Target, an HTH arsR-type domain-containing protein from Actinomycetes: MAARITTERITDHPDADAITLQGVLDALVDPVRRSIVRQLAKAPEDIACGTFDITVSRSTGTHHFKVLRQAGIIRQYYIGTSKMNTLRTDDLDQAFPGLLTAIVDAAARES

Starting binder, an antibody Fv: VH: EVQLVQSGAEVKKPGASVKVSCKASGYFDPYDYFHWVRQAPGQGLEWIGYIDPENGKTTYRRKFQGRVTMTADTSTSTVYMELSSLRSEDTAVYYCARVKKMNRRLIDQYWGQGTLVTVSS VL: DVQVTQSPSSLSASVGDRVTITCRSSQSVSDNNGRTYLSWYLHKPGKAPQLLIYEVSKRASGVPDRFSGSGSGTDFTLTISSLQPEDFATYYCQQSLGGRWTFGQGTKVEIK

In silico complex, binder last:
Amino acid sequence: MAARITTERITDHPDADAITLQGVLDALVDPVRRSIVRQLAKAPEDIACGTFDITVSRSTGTHHFKVLRQAGIIRQYYIGTSKMNTLRTDDLDQAFPGLLTAIVDAAARES
Amino acid sequence: EVQLVQSGAEVKKPGASVKVSCKASGYFDPYDYFHWVRQAPGQGLEWIGYIDPENGKTTYRRKFQGRVTMTADTSTSTVYMELSSLRSEDTAVYYCARVKKMNRRLIDQYWGQGTLVTVSS
Amino acid sequence: DVQVTQSPSSLSASVGDRVTITCRSSQSVSDNNGRTYLSWYLHKPGKAPQLLIYEVSKRASGVPDRFSGSGSGTDFTLTISSLQPEDFATYYCQQSLGGRWTFGQGTKVEIK
Repeated sequence: MAARITTERITDHPDADAITLQGVLDALVDPVRRSIVRQLAKAPEDIACGTFDITVSRSTGTHHFKVLRQAGIIRQYYIGTSKMNTLRTDDLDQAFPGLLTAIVDAAARES
Repeated sequence: EVQLVQSGAEVKKPGASVKVSCKASGYFDPYDYFHWVRQAPGQGLEWIGYIDPENGKTTYRRKFQGRVTMTADTSTSTVYMELSSLRSEDTAVYYCARVKKMNRRLIDQYWGQGTLVTVSS
Repeated sequence: DVQVTQSPSSLSASVGDRVTITCRSSQSVSDNNGRTYLSWYLHKPGKAPQLLIYEVSKRASGVPDRFSGSGSGTDFTLTISSLQPEDFATYYCQQSLGGRWTFGQGTKVEIK
């Protein structure tokens, strides 16, 4: 079943036209954040925060998601109590054609 | 050029297990998913599940949960599907499919030639 | 689980005929980004399944343009505009939302 994005509990996603190259690059200097993006790019569906394969504390993970969200790289929303994450692929492809693909490819080669 | 080669036909007795191999040309890449699909005589296509060979994570159709195990060997570029507690209704042609996706966009899809598994007493 | 149901289960047609096969899903097969995971396959005895259409209407590489897909919501259609001898086969619709696959029961297209 496709999830319905109906909650407005998360209000600090930038509009697509407010996403900047500098903001995206700053968000992606951190290898944990690149890992999160790569996992989202590979996954067949959106991923709940607690199910990512990352080796950081819960509070550190929350910080990383906030950085990605405020940069406009991910959109977060709730299904019940689960905080879900999705890549803003169309917005990033529109703003910076080819950038997300290149980063995902490069991040895959780091492992 | 041949992308996927499956192991040969198998004849098994009820209660046994079968392990079908699917060898890919080249190395696994980060976008690979390997699906397994079967077709019993006179029946339609039936999805069994998939494996992500990069991390070994699997997803099985509920009907097969507890009877199927999928594994991958990166050193030989081979994935395996093992089905246990075989019954006559498991007689089918078993196919592997290599599906390449990035950002949920289909890049390519390749199929093996099929493996006939016959379960008879 | 998402179910998909095809109609008809079989049909007889002649070369040159226009053939239409329908598929209905029990629920939406679209993700939160608006992508719809509905595909069509061709399957002949002794051959592996062949992907024809993905994402409702996109033709797979090498698939002739006589094959077209359409639909929205939960209702989808495969059309073969002018049936050729090599098109006599069984056709399956397939959903793949969330990476989990469901095939329809198939539609056998036979020579009249």

The site spanned a target helix carrying Arg38, Ala41 and Lys42, the loop from Ala43 to Asp46, strand residues including Arg75, Tyr77 and Thr86, and helical surface between Thr89 and Ala108. Binder residues are marked heavy or light and numbered sequentially along each chain; unmarked residues belong to the target. All structures and binding outcomes here were predicted by computation, not measured.

The first design changed heavy Glu54 to Trp, in CDR-H2, where the glutamate had formed salt bridges with Arg38 and Lys42. Predicted binding was about level with the start, which remained the baseline. The tryptophan only grazed Ala108, so those salt bridges appeared dispensable.

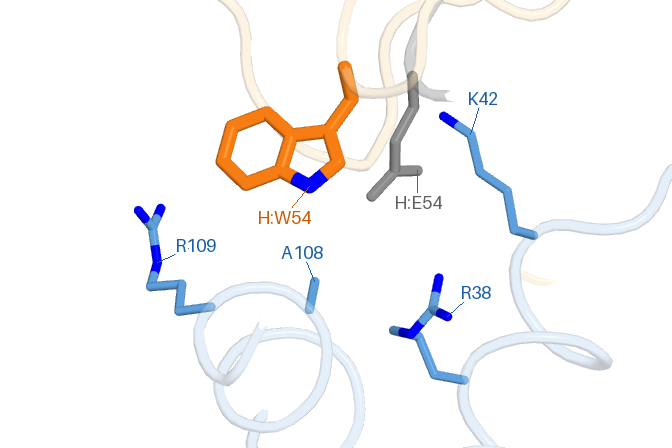
Heavy Glu54 to Trp, with the old side chain in gray, the new one in orange, and target Arg38, Lys42, Ala108 and Arg109 in blue. The close-ups each come from a single predicted structure, whose polar contacts are dashed; the text goes by what most predictions agree on, which may be fewer bonds.

Heavy Asp52, in the same loop, also paired with Lys42 and was changed to Ile. In the presence of this change, computed binding was greatly diminished. The model gave no reliable pose from which to read contacts. Removing a negative charge beside the lysine was a plausible cause.

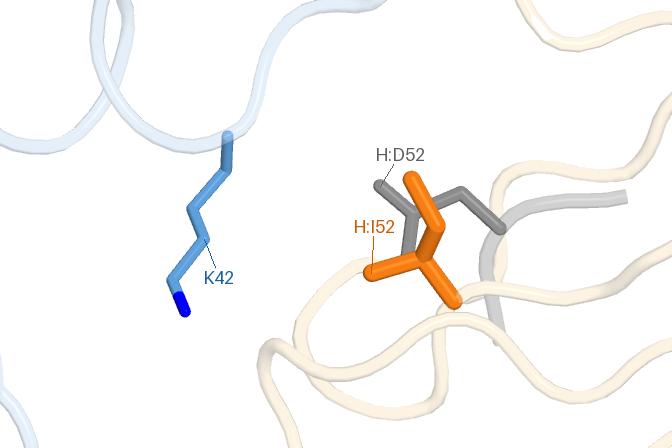
Heavy Asp52 to Ile, shown with target Lys42.

In CDR-L3, light Gly98 to Lys added a side chain where the glycine had only brushed Pro44 and Glu45. Predicted affinity rose, and this design became the baseline. The lysine lay against Glu45 and formed a salt bridge with it, suggesting that a positive charge suited this acidic loop. Elsewhere, light Asn33 gained packing against Thr86, while heavy Tyr33 lost its packing against Lys42.

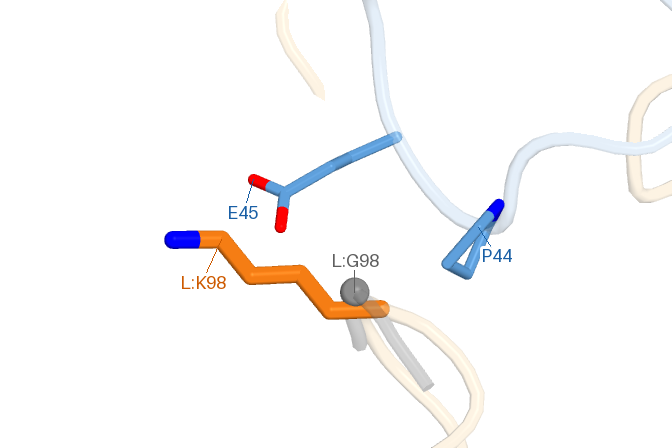
Light Gly98 to Lys, beside target Pro44 and Glu45.

Light Lys98 to Ser then replaced that partner of Glu45 with a short, neutral residue. The binder was predicted to be looser than the baseline, so the lysine stayed. Serine hydrogen-bonded to Glu45, which apparently did not make up for the lost charge pairing and packing. Light Asn33 also stopped resting against Thr86.

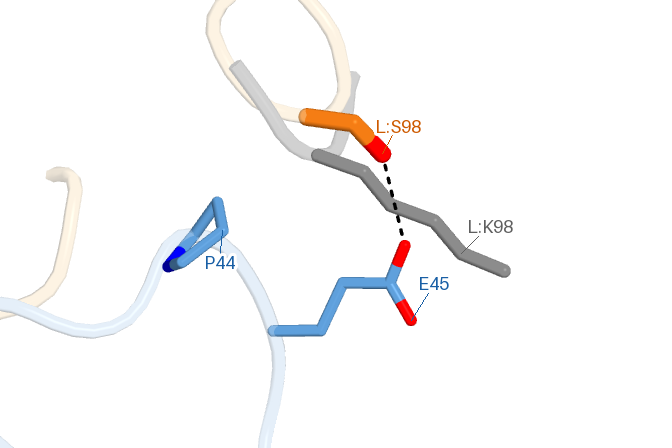
Light Lys98 to Ser, beside target Pro44 and Glu45.

Heavy Tyr33 to Phe, in CDR-H1, removed the hydroxyl that had hydrogen-bonded to the backbone of Lys42. Modelled binding appeared enhanced, and the change joined the baseline. The phenylalanine itself made little contact with Lys42, but nearby heavy Tyr31 now packed against Lys42 and Val104 and hydrogen-bonded to the Val104 backbone. The gain may have come from this resettling of the loop, although heavy Pro30 lost contact with Asp105 and light Arg35 lost a salt bridge with Asp90.

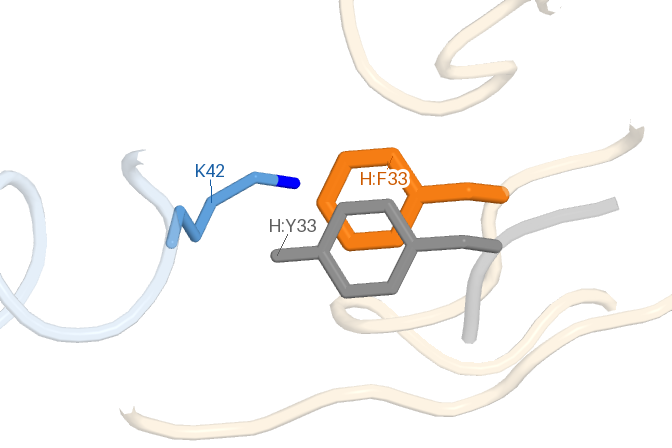
Heavy Tyr33 to Phe, shown with target Lys42.

Heavy Arg105, in CDR-H3, formed salt bridges with Asp90 and Asp93 and was changed to Ser. With this change, computed affinity fell, and the arginine was kept. Serine made no lasting contact with the target. Light Asn33 gained a hydrogen bond to Asp46, but heavy Tyr31 lost its contacts with Lys42, Ala108 and the Val104 backbone. Either the missing salt bridges or these indirect losses could have been responsible.

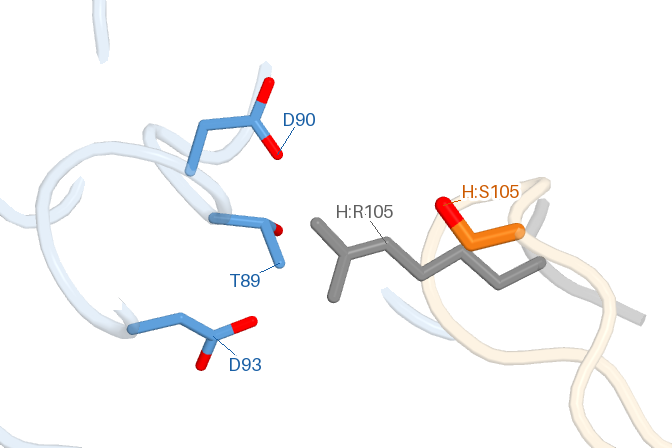
Heavy Arg105 to Ser, near target Thr89, Asp90 and Asp93.

Heavy Arg104 to Lys altered the neighbouring residue, which had lain along Pro44, Glu45 and Asp46 and formed a salt bridge with Asp46. The prediction put this binder on par with the baseline, which was retained. Lysine preserved the salt bridge and the packing against Pro44 and Glu45, so another long, positive side chain seemed able to do the same job.

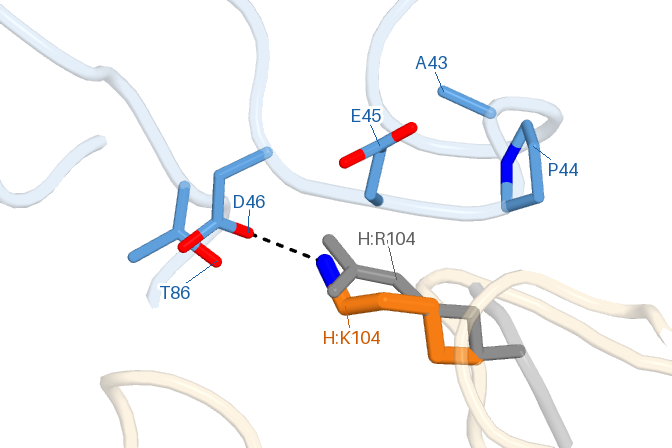
Heavy Arg104 to Lys, with target Ala43, Pro44, Glu45, Asp46 and Thr86.

In CDR-L1, light Asn32 to Ser shortened a residue that had touched Ile5 and hydrogen-bonded to Tyr77. In the presence of the serine, predicted binding was enhanced, and the design became the baseline. Serine hydrogen-bonded to Asp46 and Arg75, made a backbone hydrogen bond to Arg75 as well, and sat against Tyr77. The smaller polar group probably fitted better between the target's loop and strand. Heavy Asn103 also reached Leu100 and light Arg35 regained Asp90, while light Lys98 lost its salt bridge with Glu45.

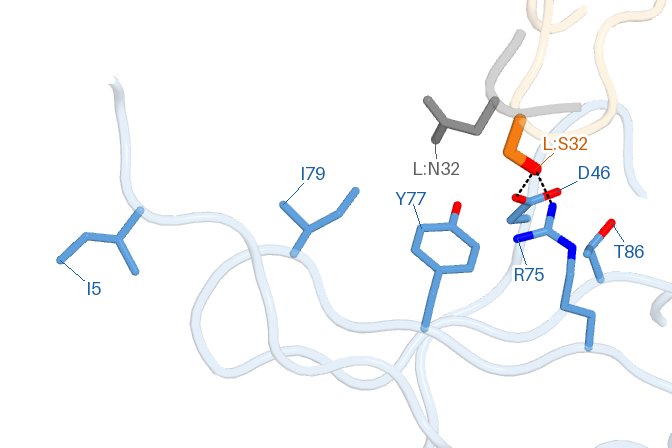
Light Asn32 to Ser, among target Ile5, Asp46, Arg75, Tyr77, Ile79 and Thr86.

Light Lys98 to Gly restored the starting residue at a position that now only packed against Glu45. Expected affinity stayed about where it was, and the baseline kept the lysine. Glycine again made only glancing contact with Pro44 and Glu45. The earlier advantage of lysine had probably depended on its salt bridge, which was already absent in this background.

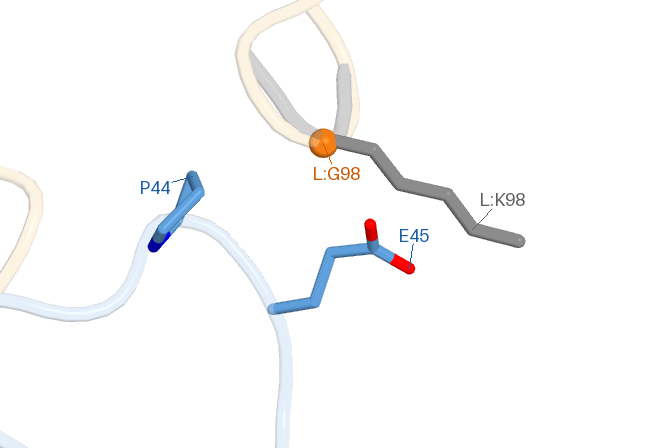
Light Lys98 to Gly, beside target Pro44 and Glu45.

Heavy Asp52 to Tyr put an aromatic ring in place of the carboxylate paired with Lys42. This binder was predicted to be far looser than the baseline. Tyrosine leaned on Lys42 without balancing its charge, and heavy Glu54 lost its own salt bridge to that lysine. Heavy Pro30 also lost Ala108, and heavy Tyr31 its hydrogen bond to Val104. Together with the isoleucine result, this suggested that the position needed a small, acidic side chain.

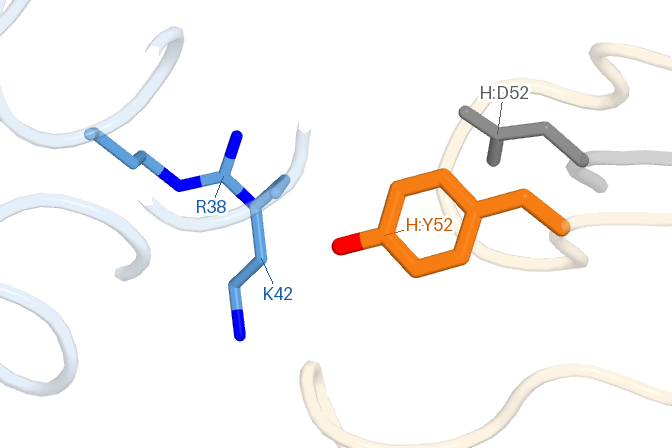
Heavy Asp52 to Tyr, shown with target Arg38 and Lys42.

Heavy Phe33 to Tyr returned the hydroxyl to a ring that by now rested against Lys42. Computed binding appeared essentially unaffected, and phenylalanine stayed. Tyrosine kept the packing and recovered the hydrogen bond to the Lys42 backbone, while heavy Tyr31 gained one to Arg38. The earlier preference for phenylalanine thus seemed to depend on the rest of the binder, in a way the contacts did not explain.

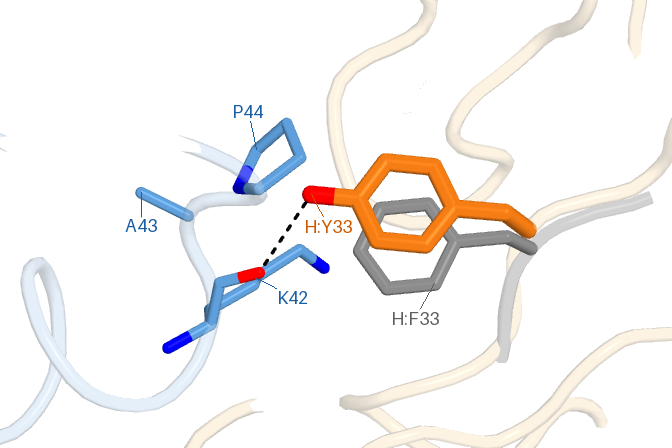
Heavy Phe33 to Tyr, near target Lys42, Ala43 and Pro44.

Heavy Asn103, in CDR-H3, was changed to Leu. The asparagine had touched Thr89 and Leu100 and shared a backbone-to-backbone hydrogen bond with Ala41. With leucine, predicted affinity rose, and the change was carried forward. The backbone bond survived, and the packing extended to Ala41 and Val104. A hydrophobic side chain likely suited this mostly nonpolar patch better than an amide of similar size. Elsewhere, heavy Tyr31 gained a hydrogen bond to Arg38, and light Arg35 lost its pairing with Asp90.

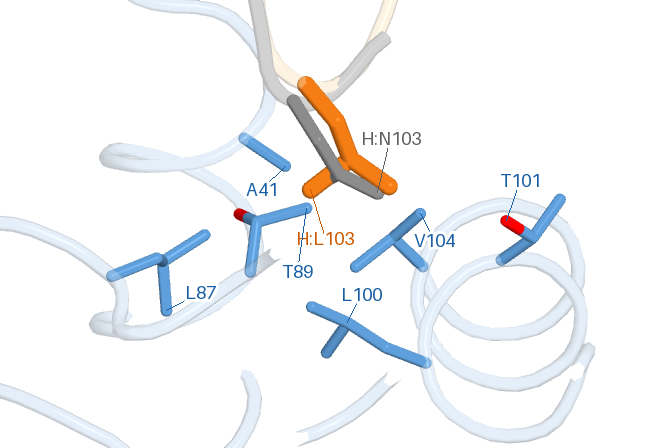
Heavy Asn103 to Leu, among target Ala41, Leu87, Thr89, Leu100, Thr101 and Val104.

Heavy Val99 to Leu enlarged a CDR-H3 residue that had no persistent contact with the target. The modelled binder was about as tight as the baseline, which kept valine. Leucine did not engage the target either, which probably explained the lack of effect.

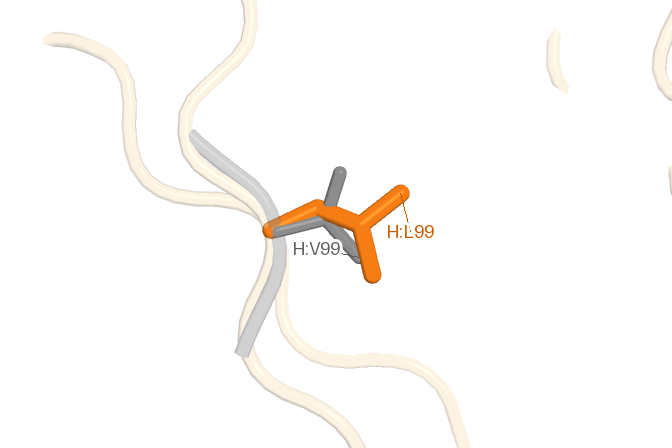
Heavy Val99 to Leu, with no target residue close enough to draw.

Heavy Arg104 to Pro removed a side chain that hydrogen-bonded to the backbones of Ala43 and Glu45, lay against Pro44 and Glu45, and paired with Asp46. In the presence of proline, predicted binding was sharply diminished. Those contacts vanished, and proline only skimmed Ala41 and Thr89. It lacked both the reach and the charge of arginine, and its ring may also have constrained the binder's loop.

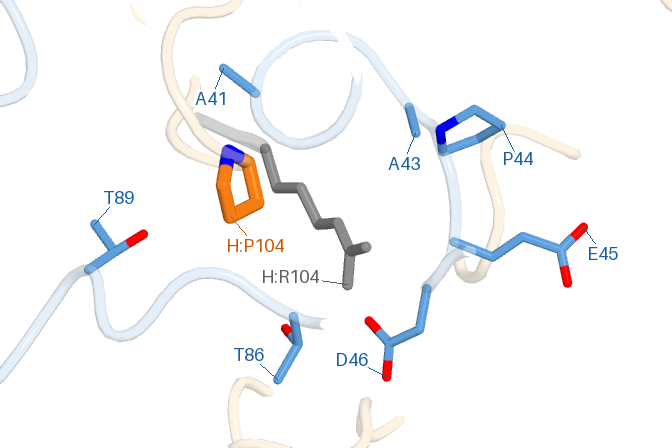
Heavy Arg104 to Pro, with target Ala41, Ala43, Pro44, Glu45, Asp46, Thr86 and Thr89.

Heavy Arg104 to Ile exchanged the same partner of the acidic loop for a branched, nonpolar residue. Computed affinity fell steeply, and arginine again stayed. Isoleucine sat against Thr89 and made none of the loop contacts. New contacts from heavy Met102 to Thr101 and light Arg35 to Asp90 did not compensate. Since lysine had been tolerated, the loss of a long, positive side chain was the likeliest cause.

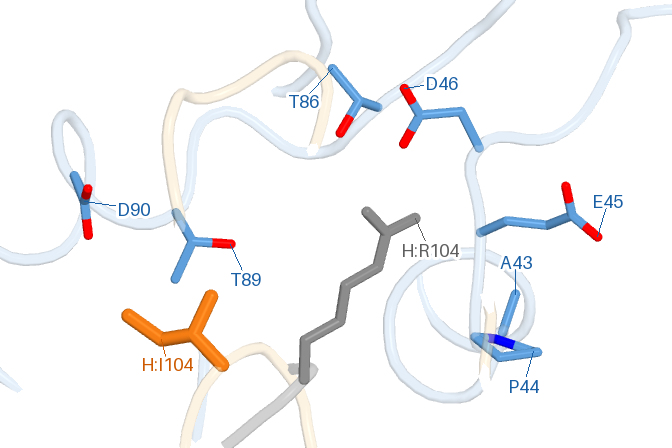
Heavy Arg104 to Ile, with target Ala43, Pro44, Glu45, Asp46, Thr86, Thr89 and Asp90.

Heavy Arg105 to Gln replaced the partner of Asp90 and Asp93 with a neutral amide. The binder was predicted to be on par with the baseline, which was left unchanged. Like serine, glutamine held no stable contact with the target, so lost salt bridges alone could not explain the serine result. Side-chain length or the intervening changes may have mattered.

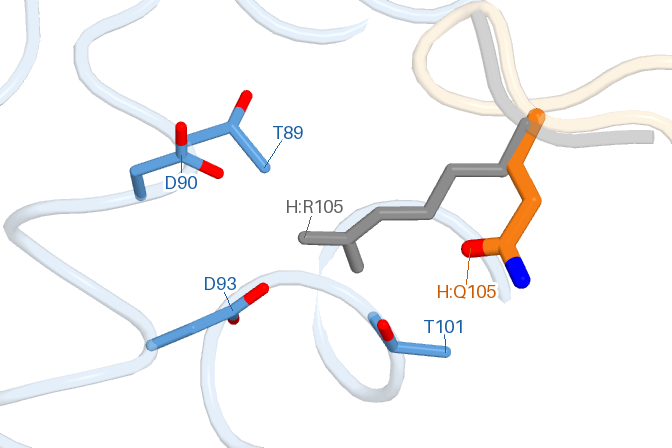
Heavy Arg105 to Gln, near target Thr89, Asp90, Asp93 and Thr101.

The best design combined heavy Tyr33 to Phe, heavy Asn103 to Leu, light Asn32 to Ser and light Gly98 to Lys. It was predicted to bind far better than the start, with a confidently modelled interface.

Its sequence: VH: EVQLVQSGAEVKKPGASVKVSCKASGYFDPYDFFHWVRQAPGQGLEWIGYIDPENGKTTYRRKFQGRVTMTADTSTSTVYMELSSLRSEDTAVYYCARVKKMLRRLIDQYWGQGTLVTVSS VL: DVQVTQSPSSLSASVGDRVTITCRSSQSVSDSNGRTYLSWYLHKPGKAPQLLIYEVSKRASGVPDRFSGSGSGTDFTLTISSLQPEDFATYYCQQSLKGRWTFGQGTKVEIK

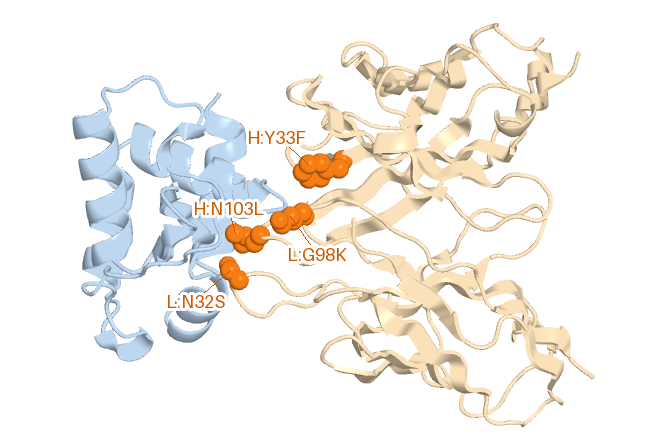
The final complex, with the target in pale blue, the binder in pale orange and the side chains that differ from the start as orange spheres.

For this target, the predictions most strongly favored a small acid at heavy 52, facing Lys42, and a long, positive Arg or Lys at heavy 104, reaching Asp46. They also favored hydrophobic Leu at heavy 103, against Ala41, Leu100 and Val104, and small, polar Ser at light 32, between Asp46 and Arg75. Phe at heavy 33 and Lys at light 98 helped when introduced but could later be reverted at little predicted cost. Heavy 54 tolerated Trp, heavy 99 Leu and heavy 105 Gln. The predictions argued against Ser at heavy 105 and light 98, and above all against bulky neutral residues at heavy 52 and nonpolar ones at heavy 104.